# Mutating an antibody Fv against a DUF427 protein

The starting design is an antibody Fv that sits across loops and strands of a DUF427 domain-containing protein from Actinomycetes.

Target: MTRAVWNGTVVAEVARTVAVEGNPYVPPDALRREYVATSRTRTWCFWKGVARYYTVRVGGASLPHGAGYHPRPSPPARRIPGHAAFGPGVVVEDHREPE

Starting design: VH: EVQLVQSGAEVKKPGSSVKVSCKASGGIFSRLLLSWVRQAPGQGLEWMGGILVSYGTTNYAQKFQGRVTITADESTSTAYMELSSLRSEDTAVYYCAREDYLYPPLDIWGQGTLVTVSS VL: NFMLTQPHSVSESPGKTVTISCTRSSGSIEDTLVYWYQQRPGSAPTTVIYRNNVRPSGVPDRFSGSIDSSSNSASLTISGLKTEDEADYYCQSFDLSLRTIVFGGGTKLTVL

The two are predicted to dock like this:
Amino acid sequence: MTRAVWNGTVVAEVARTVAVEGNPYVPPDALRREYVATSRTRTWCFWKGVARYYTVRVGGASLPHGAGYHPRPSPPARRIPGHAAFGPGVVVEDHREPE
Amino acid sequence: EVQLVQSGAEVKKPGSSVKVSCKASGGIFSRLLLSWVRQAPGQGLEWMGGILVSYGTTNYAQKFQGRVTITADESTSTAYMELSSLRSEDTAVYYCAREDYLYPPLDIWGQGTLVTVSS
Amino acid sequence: NFMLTQPHSVSESPGKTVTISCTRSSGSIEDTLVYWYQQRPGSAPTTVIYRNNVRPSGVPDRFSGSIDSSSNSASLTISGLKTEDEADYYCQSFDLSLRTIVFGGGTKLTVL
């Protein structure tokens, strides 16, 4: 399992990420929606397309733009529609559970 | 850590072309998004275009479309910017810079290459 | 498309505080992220603010960034000015319609 952790809280968890540019992207349904809020802020990547962002919120603390996603990725990035990557401050780690 | 080292200064005649190199080290070259930015003497910064090395995908600012070509050579870990039909107003320092994967402005810059176009 | 307008120059004494503005001419400053670069003479630019208000490692905490939606502007604030802060400062954002990176015109900071 791969987990994204901020402020001691798991904000996303998934069995397998999609690696893009060597960075892990999680599917949109892996996000724990109680810990993220959408932002109107956008940027633009010339090959992934328009990026949008989430604010990560845990226990009254806030990390603006702590995660980013491409709702309509450009064709070279069509593997990651709506997938989220995490910026500095959010720890993405492989968390192994006993089976 | 990624480092970007550019080729040395060049003096060019109007109507000619220049090809500036940017050698990357300390990372995985095929994963880089590289931009080229120039700065005329006493002027501000101007984005020219960029390349995603792994796909060879390029995008050019409209002002430079048709005159600029950005390429990459994975075997030497080197990107190139070629500007053709040079004019005196193309005299500038030319920078390569790495784009951050998530927050896509430029976070690591090469040292710059002075190109002087004189008749 | 839009422009990012900065004052051409600002000056202030050591130990004081300066604010450099970056005003977006059309569309909302909140539509995208703003970045700030410092450039000393003869050197490549370096990033002093990411994502409106985040400092990269190694940038002193006397550098801060902010967004003011009412004036449609971003600001770089430098408190406790030192002579080493004398440089050109550029804001940068994105034109989503033209798919390009837009720089402000730059501000020369003089510390007197």

Both antibody chains meet the target loop from R40 to K48, while CDR-H3 also reaches Y53, H65 and F86. Binder residues carry H: (heavy) or L: (light), target residues have no prefix, and numbering is sequential along each chain. All structures and binding effects here are computed estimates, plausible but unmeasured. Each mutant is made from the incumbent, the best design so far, and replaces it only by ranking higher.

## 1. L:L96Y

Does L:L96Y damage binding to the target? It doesn't; predicted binding is stable. The leucine in CDR-L3 lies against R42, T43 and W44. Tyrosine touches only R42 but hydrogen-bonds to it, apparently an even trade.

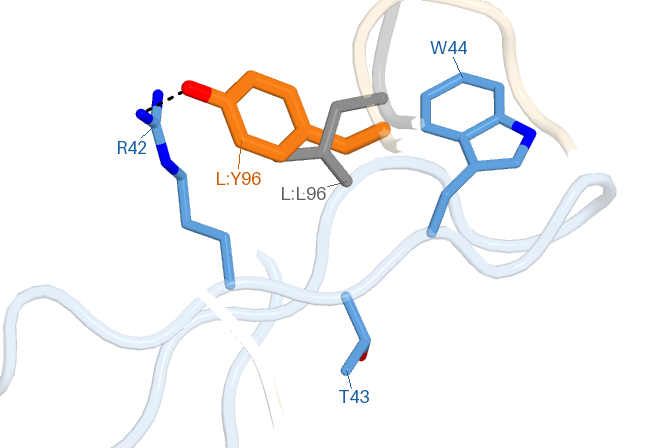
L:L96Y, with the old side chain gray, the new one orange, and target residues R42, T43 and W44 blue. Each close-up shows one of several predicted models, with close polar atoms joined by dashes; a bond that most other predictions lack is treated as absent in the text.

## 2. L:L33P

Is the L:L33P mutant worse at binding than the incumbent? Yes, it is predicted to be worse. This CDR-L1 leucine contacts T41, T43, Y53 and H65. With proline the complex cannot be placed reliably, so distortion of the loop is only a possible explanation.

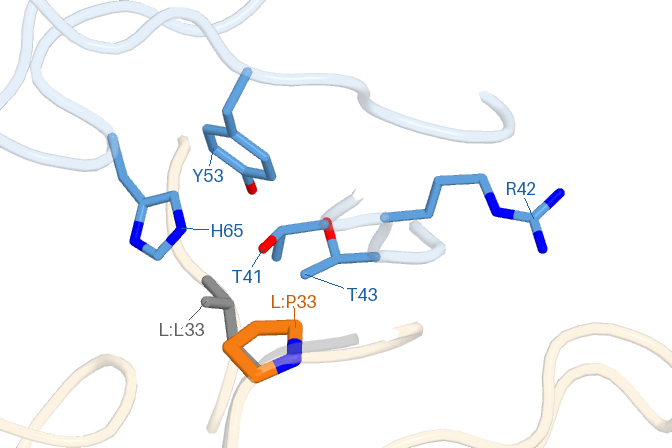
L:L33P near T41, T43, Y53 and H65.

## 3. H:L102N

Is H:L102N worth making? Not for binding; no change is expected. The CDR-H3 leucine rests on G68, A85 and F86, with a backbone hydrogen bond to Y53. Asparagine exchanges these for a hydrogen bond to N23. The contacts don't explain why this costs so little.

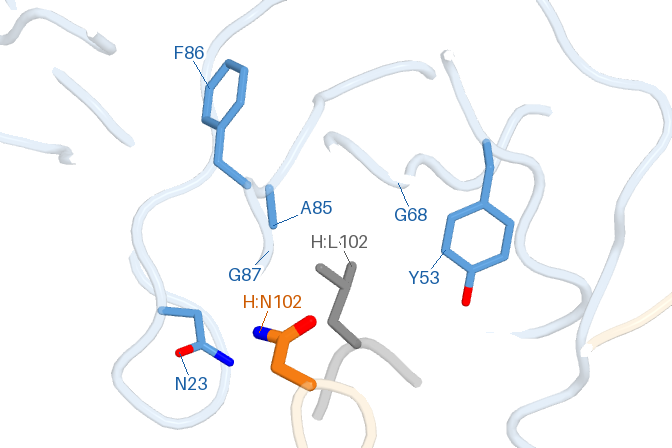
H:L102N among N23, Y53, G68, A85 and F86.

## 4. L:L96F

Does L:L96F harm binding? No, modelled binding holds steady. Phenylalanine covers R42, T43 and W44 as leucine does, suggesting that either hydrophobic side chain fits.

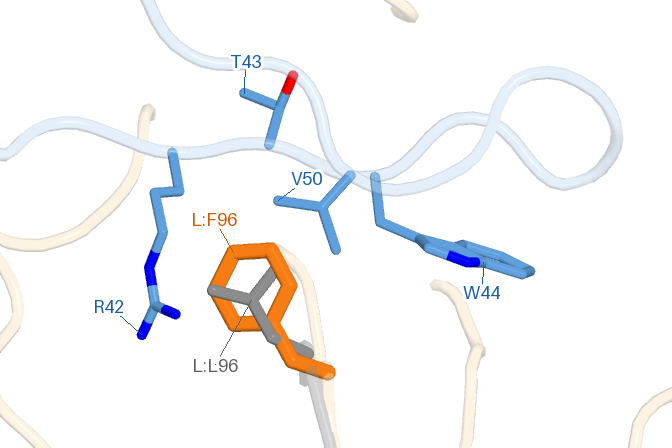
L:L96F beside R42, T43 and W44.

## 5. L:I101Y

Does the L:I101Y mutant bind less well than the incumbent? No, it is predicted to bind better and becomes the incumbent. The CDR-L3 isoleucine makes no consistent target contact, whereas tyrosine reaches W44. Framework residue H:W47 also gains contact with W44 and F46, so the larger ring may complete an aromatic cluster.

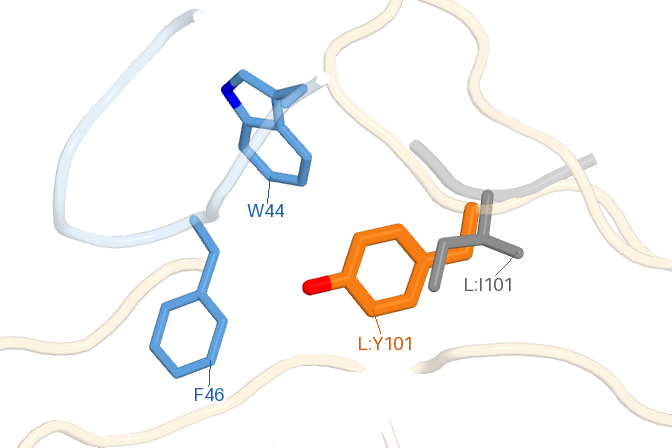
L:I101Y with W44 and F46.

## 6. H:L52A

Is H:L52A worth a try? Probably, yes: a large gain in binding is predicted, and the mutation is kept. Both residues touch the target's W47 from CDR-H2. With alanine, H:Y55 also meets W47, and H:R31 meets E21 and G22. Removing bulk plausibly lets these neighbors settle closer.

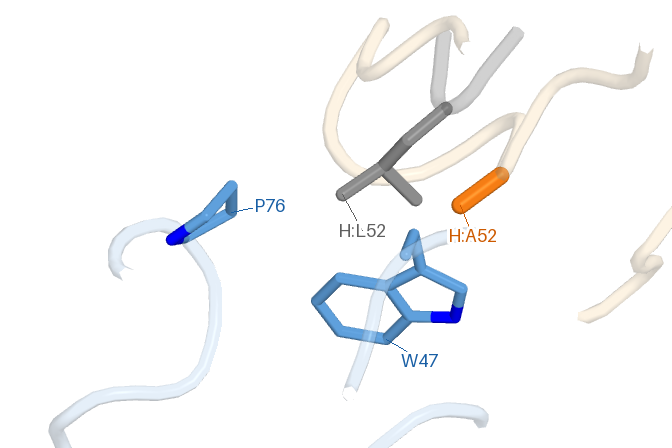
H:L52A near the target's W47 and P76.

## 7. L:T32N and L:L33V

Do L:T32N and L:L33V together damage binding? They don't; computed binding is about the same. Asparagine loses threonine's hydrogen bond to the R42 backbone, and valine keeps T41 and T43 but misses H65. A new bond from L:R51 to H65 may compensate.

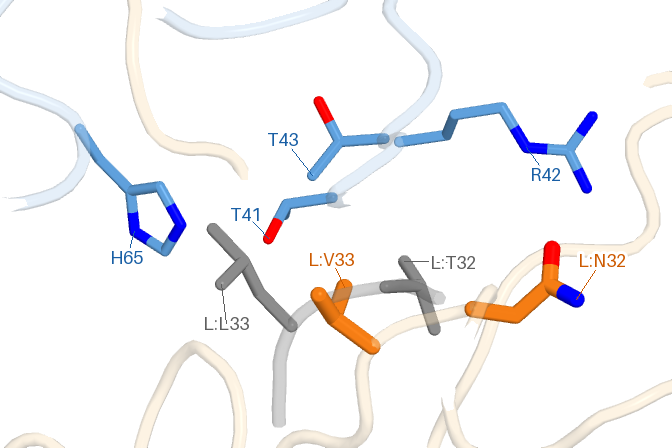
L:T32N and L:L33V beside T41, R42, T43 and H65.

## 8. H:G50L and H:L102Y

Is the mutant with H:G50L and H:L102Y a poorer binder than the incumbent? Yes, far poorer in the prediction. In CDR-H2, leucine presses on F46, which glycine only grazes. Tyrosine retains the contacts of H:L102 and adds hydrogen bonds to the backbones of H65, A67 and G68, but H:W47 loses W44. The added bulk may displace the target, though this pair cannot show which mutation is responsible.

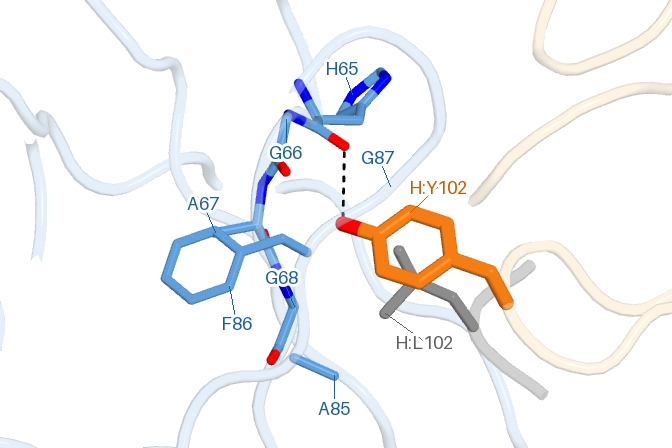
H:L102Y among H65, A67, G68, A85 and F86.

## 9. H:L33D

Would H:L33D pay off? Probably; binding is predicted to improve, and the mutation is carried forward. The CDR-H1 leucine touches E21, F46 and W47. Aspartate keeps both aromatic contacts and hydrogen-bonds to W47, whose ring NH is a donor. That seems to outweigh its closeness to the similarly negative E21.

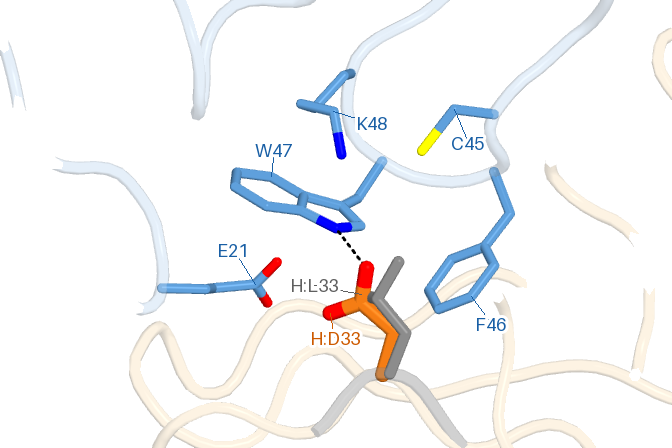
H:L33D beside the target's E21, F46 and W47.

## 10. L:F94D

Does L:F94D weaken binding? No, predicted binding stays level, and the incumbent stands. Both residues touch T43 from CDR-L3. Aspartate adds a hydrogen bond to the W44 backbone, perhaps offsetting the loss of the ring.

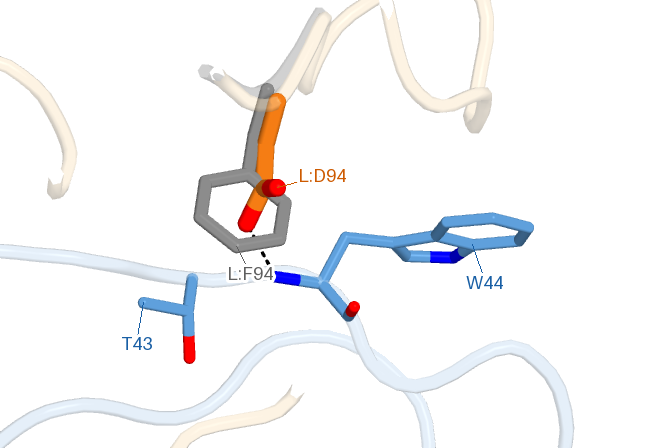
L:F94D next to T43 and W44.

## 11. H:S54A

Is the H:S54A mutant worse at binding than the incumbent? No, it is computed to be equivalent. Neither residue at this CDR-H2 position keeps contact with the target, so the hydroxyl appears dispensable.

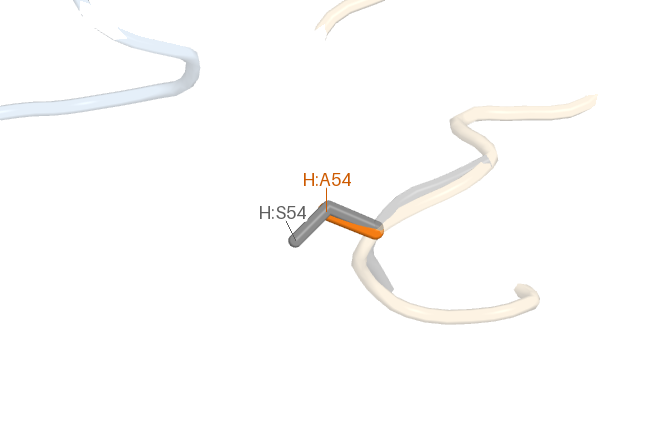
H:S54A, with no target residue close enough to draw.

## 12. L:L33T

Is L:L33T worthwhile? Not for binding, where no change is expected. Leucine rests against T41 and T43 in this incumbent, and the shorter threonine only skims them. New contacts between L:R51 and H65 may make up the difference.

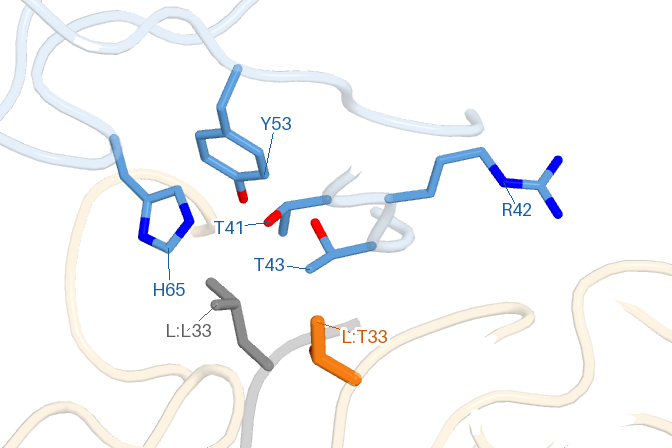
L:L33T near T41, R42, T43, Y53 and H65.

## 13. H:Y55T and L:D31T

Do H:Y55T and L:D31T hurt binding? They don't; modelled binding is stable. H:T55 touches the target's W47 as tyrosine does. L:T31 loses aspartate's salt bridge to R40 but preserves the backbone-to-backbone hydrogen bond with R42, which needs no particular side chain.

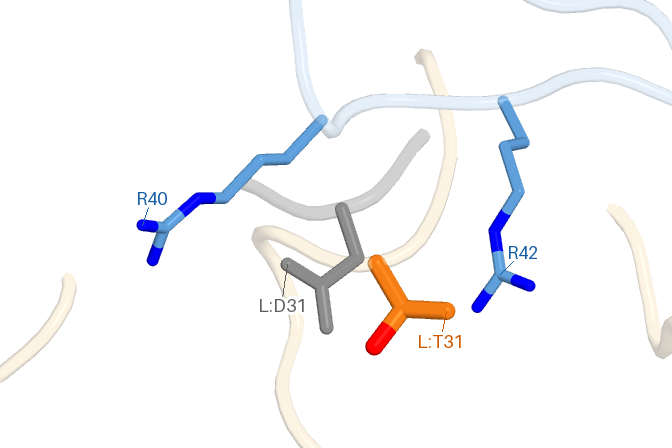
L:D31T beside R40 and R42.

## 14. H:P105Y and L:F94D

Does the mutant with H:P105Y and L:F94D bind worse than the incumbent? No, it is predicted to bind better, and both mutations are kept. L:D94 again retains T43 and bonds to the W44 backbone, while L:L33 regains Y53 and H65. Since L:F94D alone is neutral on the same incumbent, the gain appears to need H:P105Y, alone or in partnership. Neither proline nor tyrosine at this CDR-H3 position steadily touches the target, suggesting an indirect effect on loop shape.

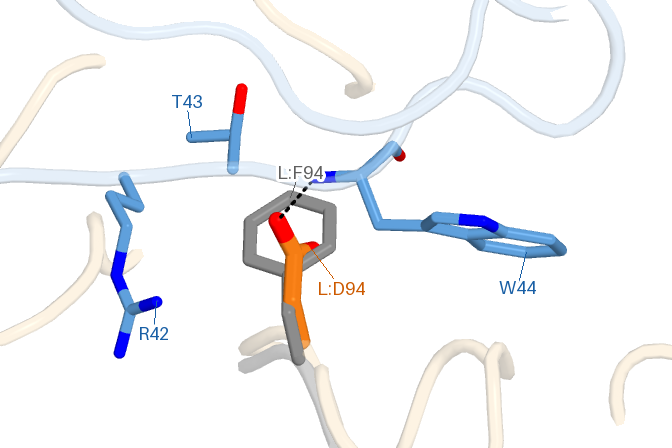
L:F94D with R42, T43 and W44.

## 15. L:D31E

Is L:D31E worth making? Not for binding; the prediction is about the same. The longer acid moves the salt bridge from R40 to R42 and keeps the backbone bond to R42. Either arginine seems an acceptable partner.

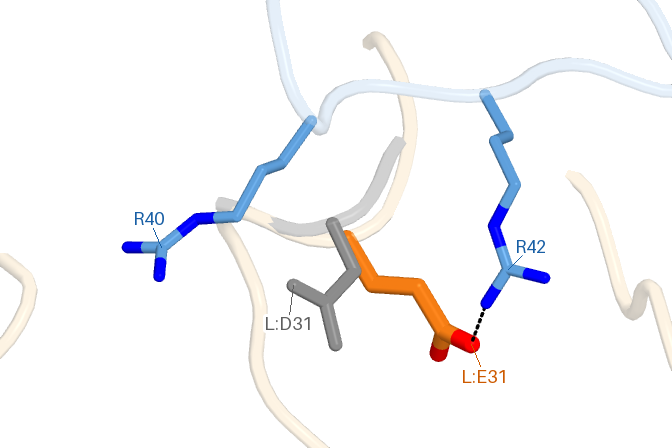
L:D31E near R40 and R42.

## 16. H:D33F

Does H:D33F damage binding? It does; predicted binding suffers. Phenylalanine lies against E21, F46 and W47 and removes the like-charge pairing, but cannot hydrogen-bond to W47. As with leucine here, hydrophobic contact seems a poor substitute for that bond.

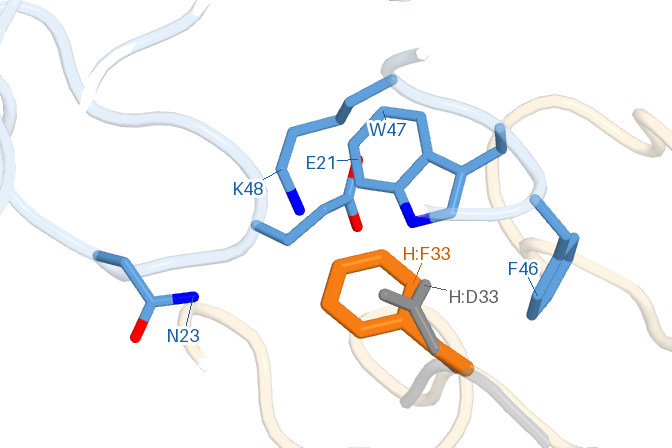
H:D33F among the target's E21, F46 and W47.

## 17. H:G50L

Is the H:G50L mutant a weaker binder than the incumbent? Yes, it is predicted to be weaker. Leucine again meets F46 more fully than glycine, but H:D33 loses its packing against F46 and W47, and H:W47 loses W44. Glycine probably leaves room that the target loop needs.

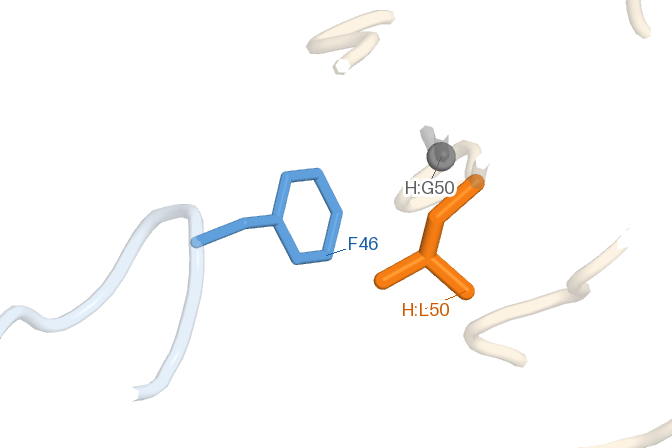
H:G50L next to F46.

## 18. L:D94K

Would L:D94K be worth it? Probably not; binding is predicted to fall sharply. Lysine still bonds to the W44 backbone but leans on W44 instead of T43, and H:D33 loses both its packing and its hydrogen bond with W47. The long, positive side chain may shift the target loop.

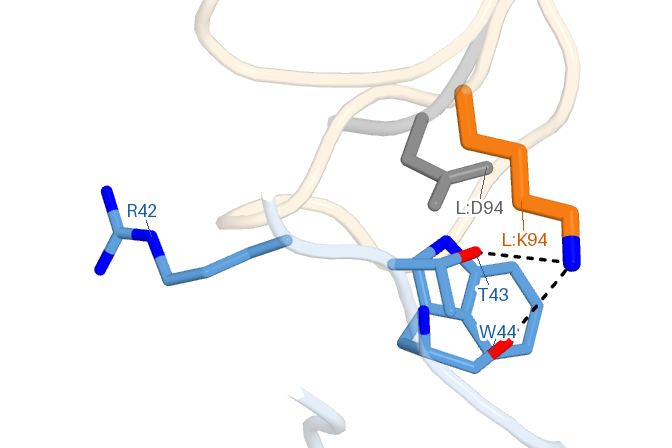
L:D94K beside R42, T43 and W44.

## Which design ranks highest?

Mutant 14 does, carrying H:L33D, H:L52A, H:P105Y, L:F94D and L:I101Y. It is predicted to bind far better than the start, and its interface is modelled with confidence.

Final design: VH: EVQLVQSGAEVKKPGSSVKVSCKASGGIFSRLDLSWVRQAPGQGLEWMGGIAVSYGTTNYAQKFQGRVTITADESTSTAYMELSSLRSEDTAVYYCAREDYLYPYLDIWGQGTLVTVSS VL: NFMLTQPHSVSESPGKTVTISCTRSSGSIEDTLVYWYQQRPGSAPTTVIYRNNVRPSGVPDRFSGSIDSSSNSASLTISGLKTEDEADYYCQSDDLSLRTYVFGGGTKLTVL

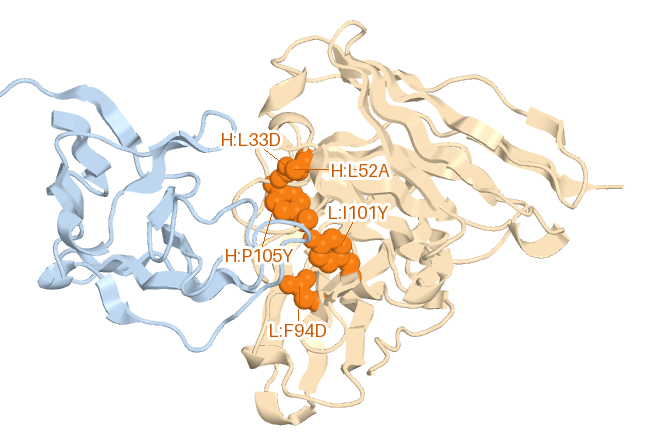
The final complex, with the target pale blue, the binder pale orange, and side chains that differ from the start as orange spheres.

## What does this target want from a binder?

The predictions favor a close but uncrowded fit around W44, F46 and W47. That means tyrosine at L:101 against W44, small residues at H:50 and H:52, and aspartate at H:33 to accept a hydrogen bond from W47. Aspartate at L:94 is favored together with tyrosine at H:105.

H:Y101, H:L102 and H:Y103 cover the patch around Y53 and F86, although H:102 tolerates asparagine. CDR-L1 acids meet R40 and R42, but no particular salt bridge appears essential. L:96 accepts leucine or an aromatic ring, and L:33 tolerates valine or threonine.

The predictions disfavor proline at L:33, leucine at H:50 or H:52, large hydrophobic residues at H:33, and lysine at L:94. Extra contact at one position is a poor bargain when it costs the neighbors their hold on the aromatic loop.